Student: An arginine on one of the target's helices lies in the thick of this site. The target is a K Homology domain-containing protein from Emiliania huxleyi, and the binder is an antibody Fv.

Target sequence: PRVLKLLFPHNSCGVVMGRGGEFIRQLITATGASVRISQPSEMIVATQERVVTISGNVAAVDAAQDAIFQRM

Starting design: VH: EVQLQQSGPELVKPGASVKVSCKASGYTFTNHDYYWVKQSHGKSLEWIGYIIPVNDYTSYNQKFKGKATLTVDKSSSTAFMHLNSLTSEDSAVYYCARRRSGEGAYLDYWGQGTSVTVSS VL: DIVLTQSPASLAVSLGQRATISCKASQSLDDDDDYVMNWYQQKPGQPPKLLIYAADNLASAIPARFSGSGSGTDFTLNIHPVQEEDAATYYCQQFSFQSVTFGGGTKLEIK

Co-folded model of the target and the binder:
């Protein structure tokens, strides 16, 4: 198992997730990775960033990371 | 015909556990995610959590972490919610509802509800 | 967490008139593309039924006399003309990837 934590600008998180999480839910089902994103209230105030946590086997985590970056 | 058939009413004592089932029929079970919602008598609706059947991904309302556990059995097209350590505050009607995986951001079909009554 | 405040808590409307139900969010839903506003109808002894999704989209098989509007923090459900079968409680719902919140409900009676 692998855990990857990424810092994303707050303003990018909604677009990555899609409406009601449409994109990220498809990503979870397609890759098998677990993806969680910190709430806006938990934002790192100094940098306006939120934490995206991706976990699963190496292949799943790598695929999920790639798909997220391609969407950006 | 789409159906979400929930298990029947439960009358239990404080401290007990209950497992509520939600059996899907009339569509492909794994094309949807399953949400659970609590409605206390005469009160508003509270989201408990959801589960994605394809890989058992769960997301919980912080209020219900430790109280509720969500699982699915794909072979029987059934979603389950287990509630532990019941108190009178857990007395409510519990609904399962489905959300289409992918391009849906709403709950388009709901089970009939399961009444749970915790009495001493 | 987003708090949804519905008003009024209850209203009585004459047959054929307009019912207007308000839902206010504690923060703008426009701040994040992930947030969606939905509306549900619930009659006694029944589960909620989806009416409106994504603020202004009519759900399948729902009559056109139901409509939704709004953005930011302010959302509205309109029923015009009100019919006898519309007596019910109406709930707004914020729907996101990791949070689902319901309003407190608005009870509509036909006078």
């Amino acid at each position: 198992p692998r855990v990857l934590k990424l810092l994303f600008p707050h303003n990018s998180c909604g677009v990555v997730m899609g409406r009601g999480g449409e994109f990220i839910r498809q990503l979870i089902t397609a890759t098998g990775a677990s993806v969680r994103i910190s709430q806006p209230s938990e934002m790192i105030v100094a940098t306006q960033e939120r934490v995206v946590t991706i976990s699963g086997n190496v292949a799943a985590v790598d695929a999920a990371q790639d798909a997220i970056f391609q969407r950006m | 015909e789409v159906q979400l058939q929930q298990s029947g009413p439960e009358l239990v004592k404080p401290g007990a556990s209950v497992k509520v089932s939600c059996k899907a029929s009339g569509y492909t079970f794994t094309n949807h995610d399953y949400y659970w919602v609590k409605q206390s008598h005469g009160k508003s609706l509270e989201w408990i959590g959801y589960i994605i059947p394809v890989n058992d991904y769960t997301s919980y309302n912080q209020k219900f972490k430790g109280k509720a556990t969500l699982t699915v059995d794909k072979s029987s097209s059934t979603a389950f919610m287990h509630l532990n350590s019941l108190t009178s505050e857990d007395s409510a009607v519990y609904y399962c509802a489905r959300r289409r995986s992918g391009e849906g951001a709403y709950l388009d079909y709901w089970g009939q509800g399961t009444s749970v009554t915790v009495s001493s | 967490d987003i708090v949804l405040t519905q008003s009024p808590a209850s209203l009585a409307v004459s047959l054929g008139q307009r019912a207007t139900i308000s839902c206010k969010a504690s923060q703008s839903l426009d701040d994040d593309d992930d947030y969606v506003m939905n509306w549900y109808q619930q009659k006694p002894g029944q589960p909620p039924k989806l009416l409106i999704y994504a603020a202004d989209n009519l759900a399948s098989a729902i009559p056109a006399r139901f409509s939704g509007s709004g953005s930011g923090t302010d959302f509205t459900l309109n029923i015009h003309p009100v019919q006898e079968e519309d007596a019910a409680t109406y709930y707004c719902q914020q729907f996101s990837f990791q949070s689902v919140t319901f309003g407190g409900g608005t009870k509509l009676e036909i006078k």

How does the binder meet that arginine?

Tutor: Target Arg25 forms a salt bridge with HC Asp33 and a hydrogen bond with HC Tyr35, and lies against HC Arg99 and LC Phe97. HC and LC mark the binder's heavy and light chains, each numbered sequentially; residues without a prefix are the target's. All structures and binding effects here come from computation rather than experiment.

Student: Is the HC G104L + LC D33E mutant a poorer binder than the starting design?

Tutor: Yes, it is predicted to be far poorer. Originally HC Gly104 grazes Glu22, and LC Asp33 rests on Gly14 and Val15. The mutant cannot be placed reliably, and neither mutation can be singled out. The start remains our working design.

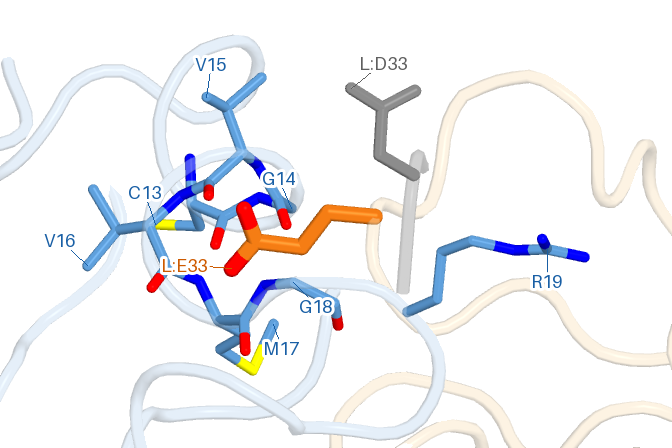
LC D33E overlaid on the earlier pose near Gly14 and Val15, with the old side chain gray, the new one orange and target residues blue. These views use one predicted model apiece and draw its polar contacts as dashes; the text follows the consensus of the predictions, so the two can differ.

Student: Where does HC Y57G + LC F95W stand relative to the working design?

Tutor: Far behind in the prediction, with no dependable pose. HC Tyr57 lies against Ile28, Ser34 and Arg36 and hydrogen-bonds to the Val35 backbone, while LC Phe95 just reaches Gly20. Glycine removes an entire contacting ring and tryptophan adds bulk, so either could be responsible.

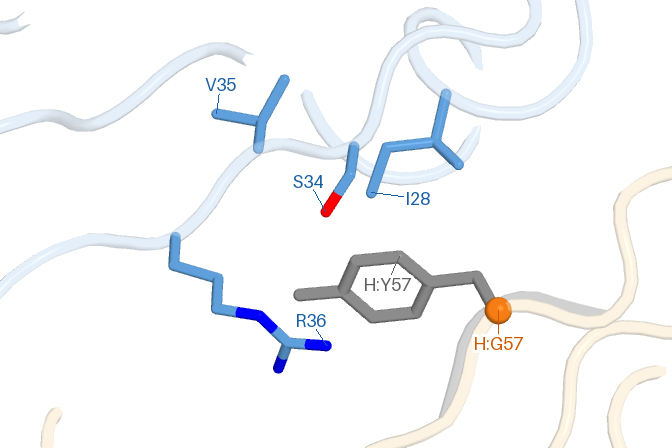
HC Y57G overlaid on the earlier pose beside Ile28, Ser34, Val35 and Arg36.

Student: Does LC D32A + LC F97W leave binding better or worse?

Tutor: Worse, as modelled. LC Asp32 bonds to the Gly14 backbone and pairs with Arg50; alanine touches Asn11 and has a backbone bond to Gly14, but no salt bridge. At LC 97, tryptophan keeps Met17, Gly21, Ile24 and Ile28 but trades Arg25 for Val35, Arg36 and Ile37. Losing either arginine contact may matter.

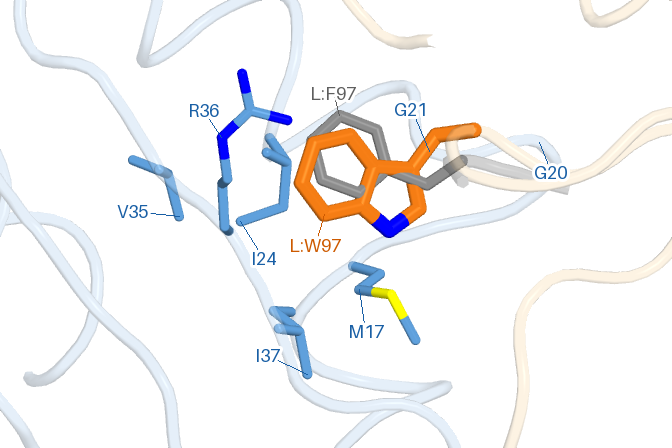
LC F97W among Met17, Ile24, Val35 and Ile37.

Student: Does HC G104R compromise binding?

Tutor: Yes, predicted binding falls sharply, and no trustworthy pose emerges. Arginine might seem a partner for Glu22, which the glycine brushes. But both larger residues tried here appear in poor mutants, suggesting that this loop needs glycine's small size or flexibility.

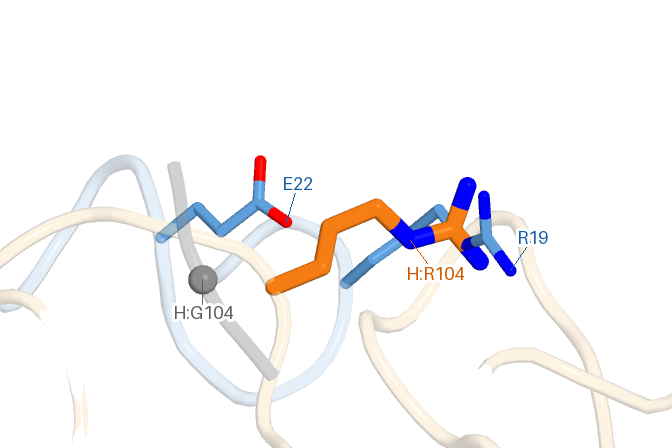
HC G104R overlaid on the earlier pose near Arg19 and Glu22.

Student: Does HC D33E + LC D34Y strengthen binding?

Tutor: Yes, it is expected to, and it becomes the working design. HC Glu33 preserves the Arg25 salt bridge. LC Tyr34 keeps the Gly14 contact and the backbone bond to Gly20, while exchanging Met17 for Val15 and Arg19. A broad ring plausibly covers this glycine-rich surface better, though the two mutations are not separated here.

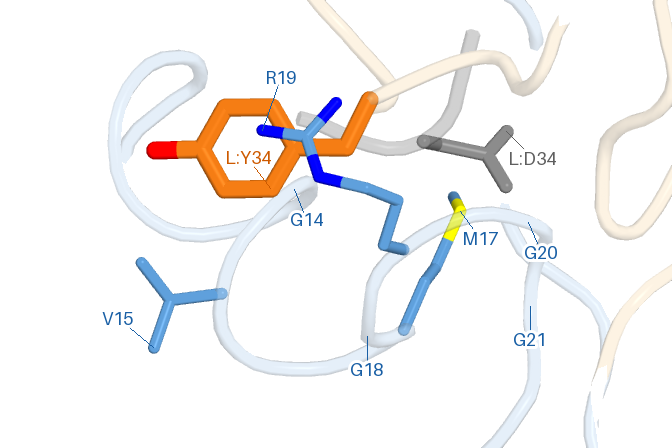
LC D34Y beside Gly14, Val15, Arg19 and Gly20.

Student: Is the HC E103R mutant a poorer binder than the working design?

Tutor: Yes, much poorer by prediction. The glutamate skims Glu22, whereas the arginine skims Arg19. The pose shifts, and HC Tyr57 and HC Thr58 both lose Arg36, so the harm may lie in that wider movement.

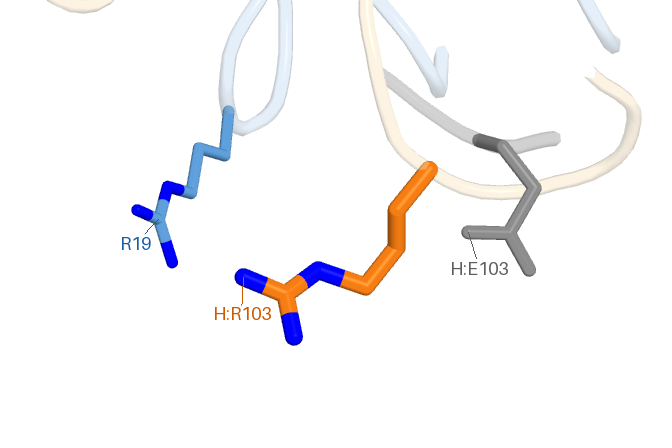
HC E103R near Arg19, with the old binder overlaid on the new pose.

Student: Where does HC V54S + LC F95K stand?

Tutor: Far behind in computed binding, without a credible pose. In the working design, HC Val54 touches Thr29 and LC Phe95 now leans on Arg25. Serine offers less nonpolar surface, and lysine could bring positive charge beside Arg25; either might hurt.

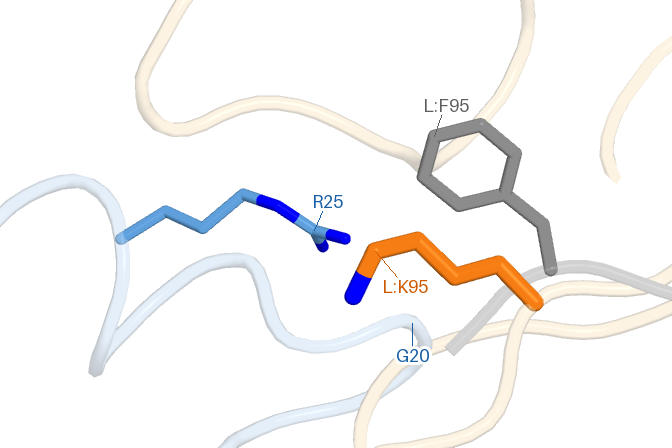
LC F95K overlaid on the earlier pose near Gly20 and Arg25.

Student: Tell me whether LC D32Y leaves binding better or worse.

Tutor: Better, by prediction, so it is carried forward. By now LC Asp32 touches and hydrogen-bonds to His10, rather than pairing with Arg50. Tyrosine spreads over His10 and Asn11 and makes a backbone bond to Gly14. That wider coverage of the helix probably explains the gain.

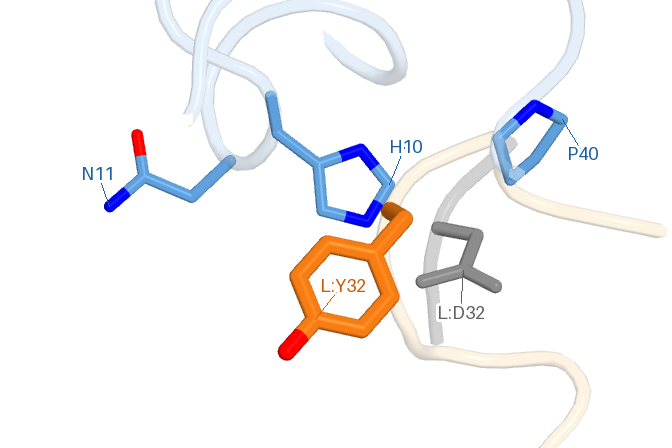
LC D32Y with His10, Asn11 and Pro40.

Student: Does HC T58V + LC F97K compromise binding?

Tutor: Yes, severely as modelled, and the pose is uncertain. HC Thr58 bonds to Arg36 through its backbone, which valine could also do in principle. LC Phe97 nestles against Met17, Ile24, Arg25 and Ile28, a largely nonpolar patch that should suit lysine poorly. Still, this pair cannot assign the blame.

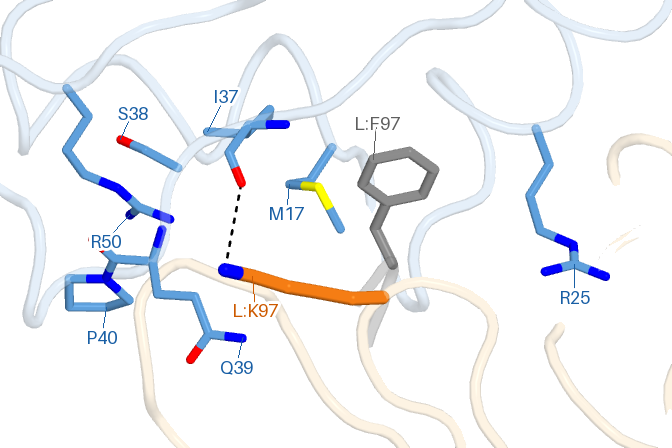
LC F97K with Met17, Arg25, Ile37 and Gln39.

Student: Does HC E103R strengthen binding now that LC Tyr32 is present?

Tutor: No, predicted binding again gets much weaker. Either side chain only grazes Glu22. Elsewhere, LC Tyr35 loses a backbone bond to Arg19 and LC Phe97 gains Ile37, which hardly explains so large a drop. Perhaps swapping negative charge for positive is unfavorable near this arginine-rich site.

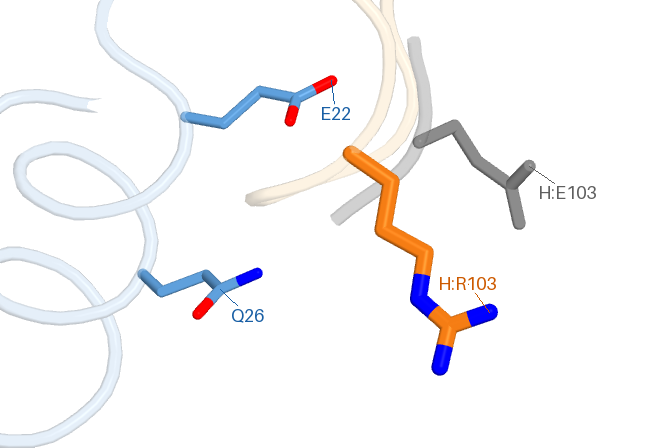
HC E103R near Glu22 and Gln26.

Student: Is the LC F97D mutant a poorer binder?

Tutor: Yes, it is computed to be far poorer, with no reliable placement. This time the position is changed alone. Aspartate probably cannot replace the ring against Met17, Ile24 and Ile28, and burying its charge would be costly.

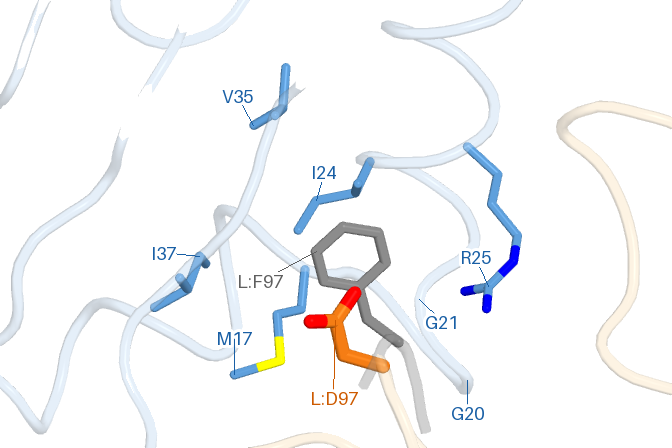
LC F97D overlaid on the earlier pose near Met17, Ile24 and Arg25.

Student: Where does HC N55R + LC F95L stand?

Tutor: Ahead in the prediction, and both join the working design. HC Asn55 bonds to the Ile28 backbone; arginine instead lies along Ile28, Thr29 and Gly32 and bonds to the backbones of Thr29 and Ala30. Exposed carbonyls at a helix end generally suit a positive hydrogen-bond donor. LC Leu95 settles on Gly20, which phenylalanine only brushes. Either mutation could supply the gain.

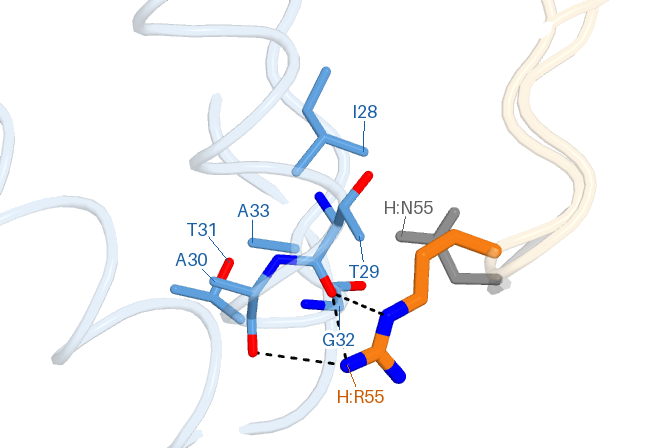
HC N55R beside Ile28, Thr29, Ala30 and Gly32.

Student: Does HC Y57F leave binding better or worse?

Tutor: Neither; predicted binding looks about equal, so tyrosine stays. Phenylalanine keeps Ile28, Ser34 and Arg36 but gives up the hydrogen bond to the Val35 backbone. The ring therefore seems to matter more than its hydroxyl.

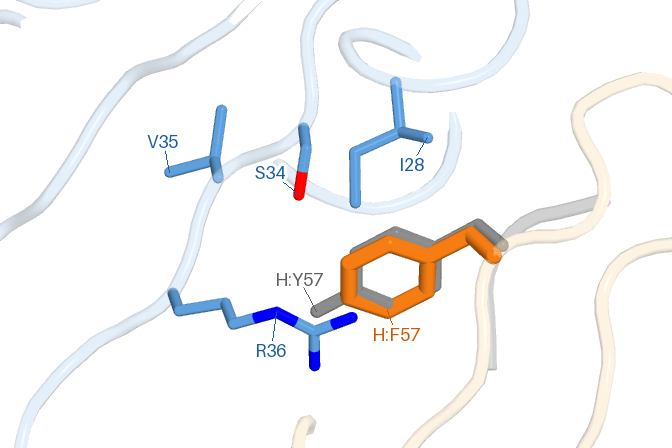
HC Y57F beside Ile28, Ser34, Val35 and Arg36.

Student: Does LC Y34E compromise binding?

Tutor: Yes, modelled binding weakens. Glutamate keeps the backbone bond to Gly20 but touches Met17 instead of Gly14, Val15, Gly18 and Arg19. Nearby, LC Asp30 loses a salt bridge to Arg19. Together with the earlier aspartate, this suggests that a ring serves the position better than an acid.

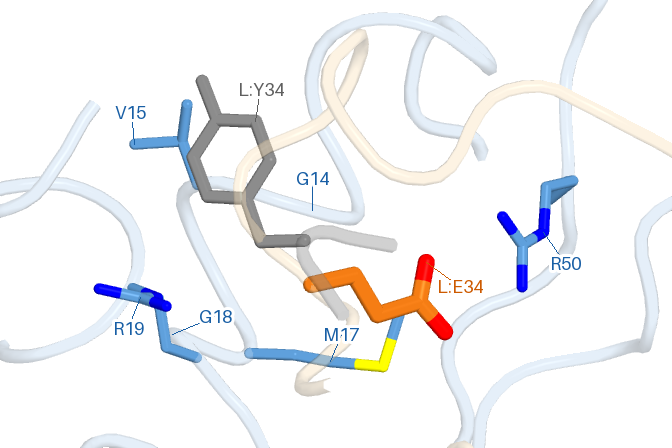
LC Y34E among Gly14, Val15, Met17, Gly18 and Arg19.

Student: Does LC V36F strengthen binding?

Tutor: No, it is expected to get far weaker. Phenylalanine retains valine's Arg19 contact and adds Gly20. However, Arg19 loses its links to LC Leu29 and LC Asp30, and LC Tyr34 leaves Val15. The extra bulk seems to disturb the surrounding loop.

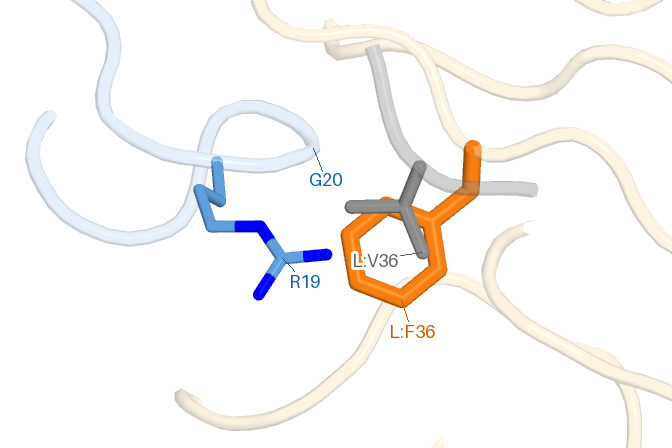
LC V36F beside Arg19 and Gly20.

Student: Is the HC R99F mutant a poorer binder?

Tutor: No, it is predicted to be better, and it is kept. HC Arg99 bonds to the Gly20 backbone but holds a positive charge close to Arg25. Phenylalanine gives up that bond and still rests against Arg25, which gains contact with HC Glu33 and a bond to the LC Ser96 backbone. Relief of repulsion is the likely benefit.

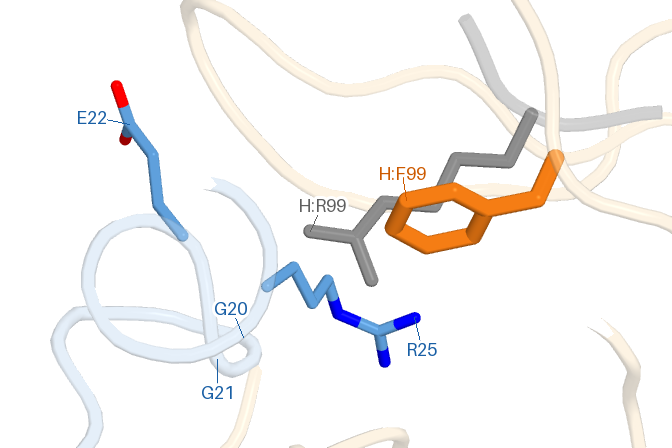
HC R99F near Gly20, Glu22 and Arg25.

Student: Which design comes out best overall?

Tutor: The one carrying HC D33E + HC N55R + HC R99F + LC D32Y + LC D34Y + LC F95L. It is predicted to bind far better than the start, with a confidently modelled interface.

Final design: VH: EVQLQQSGPELVKPGASVKVSCKASGYTFTNHEYYWVKQSHGKSLEWIGYIIPVRDYTSYNQKFKGKATLTVDKSSSTAFMHLNSLTSEDSAVYYCARFRSGEGAYLDYWGQGTSVTVSS VL: DIVLTQSPASLAVSLGQRATISCKASQSLDDYDYYVMNWYQQKPGQPPKLLIYAADNLASAIPARFSGSGSGTDFTLNIHPVQEEDAATYYCQQLSFQSVTFGGGTKLEIK

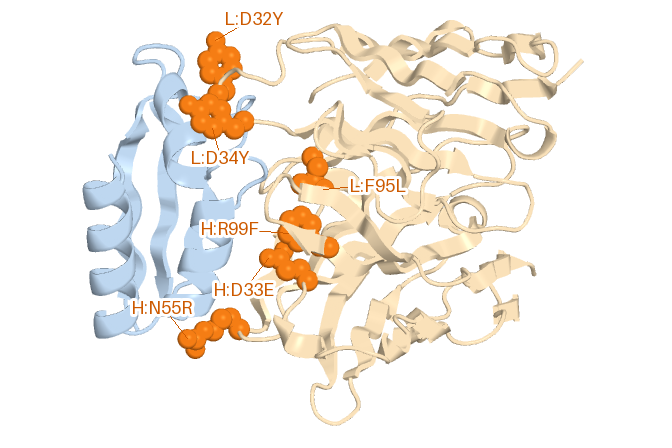
The whole final complex, with the target pale blue, the binder pale orange and side chains that differ from the start as orange spheres.

Student: What does this target want from a binder?

Tutor: Around Arg25, the predictions favor an acid at HC 33, a hydrogen-bonding tyrosine at HC 35 and an uncharged ring at HC 99. They favor phenylalanine at LC 97 for the patch of Met17, Ile24 and Ile28, a ring at HC 57 against the strand, and tyrosines at LC 32 and LC 34 along the stretch from His10 to Gly20. HC Arg55 at the helix end and LC Leu95 by Gly20 are supported only as a pair.

They argue against charge at LC 97, an acid at LC 34, bulk at LC 36 or HC 104, and arginine at HC 103, even though those last two positions hardly touch the target.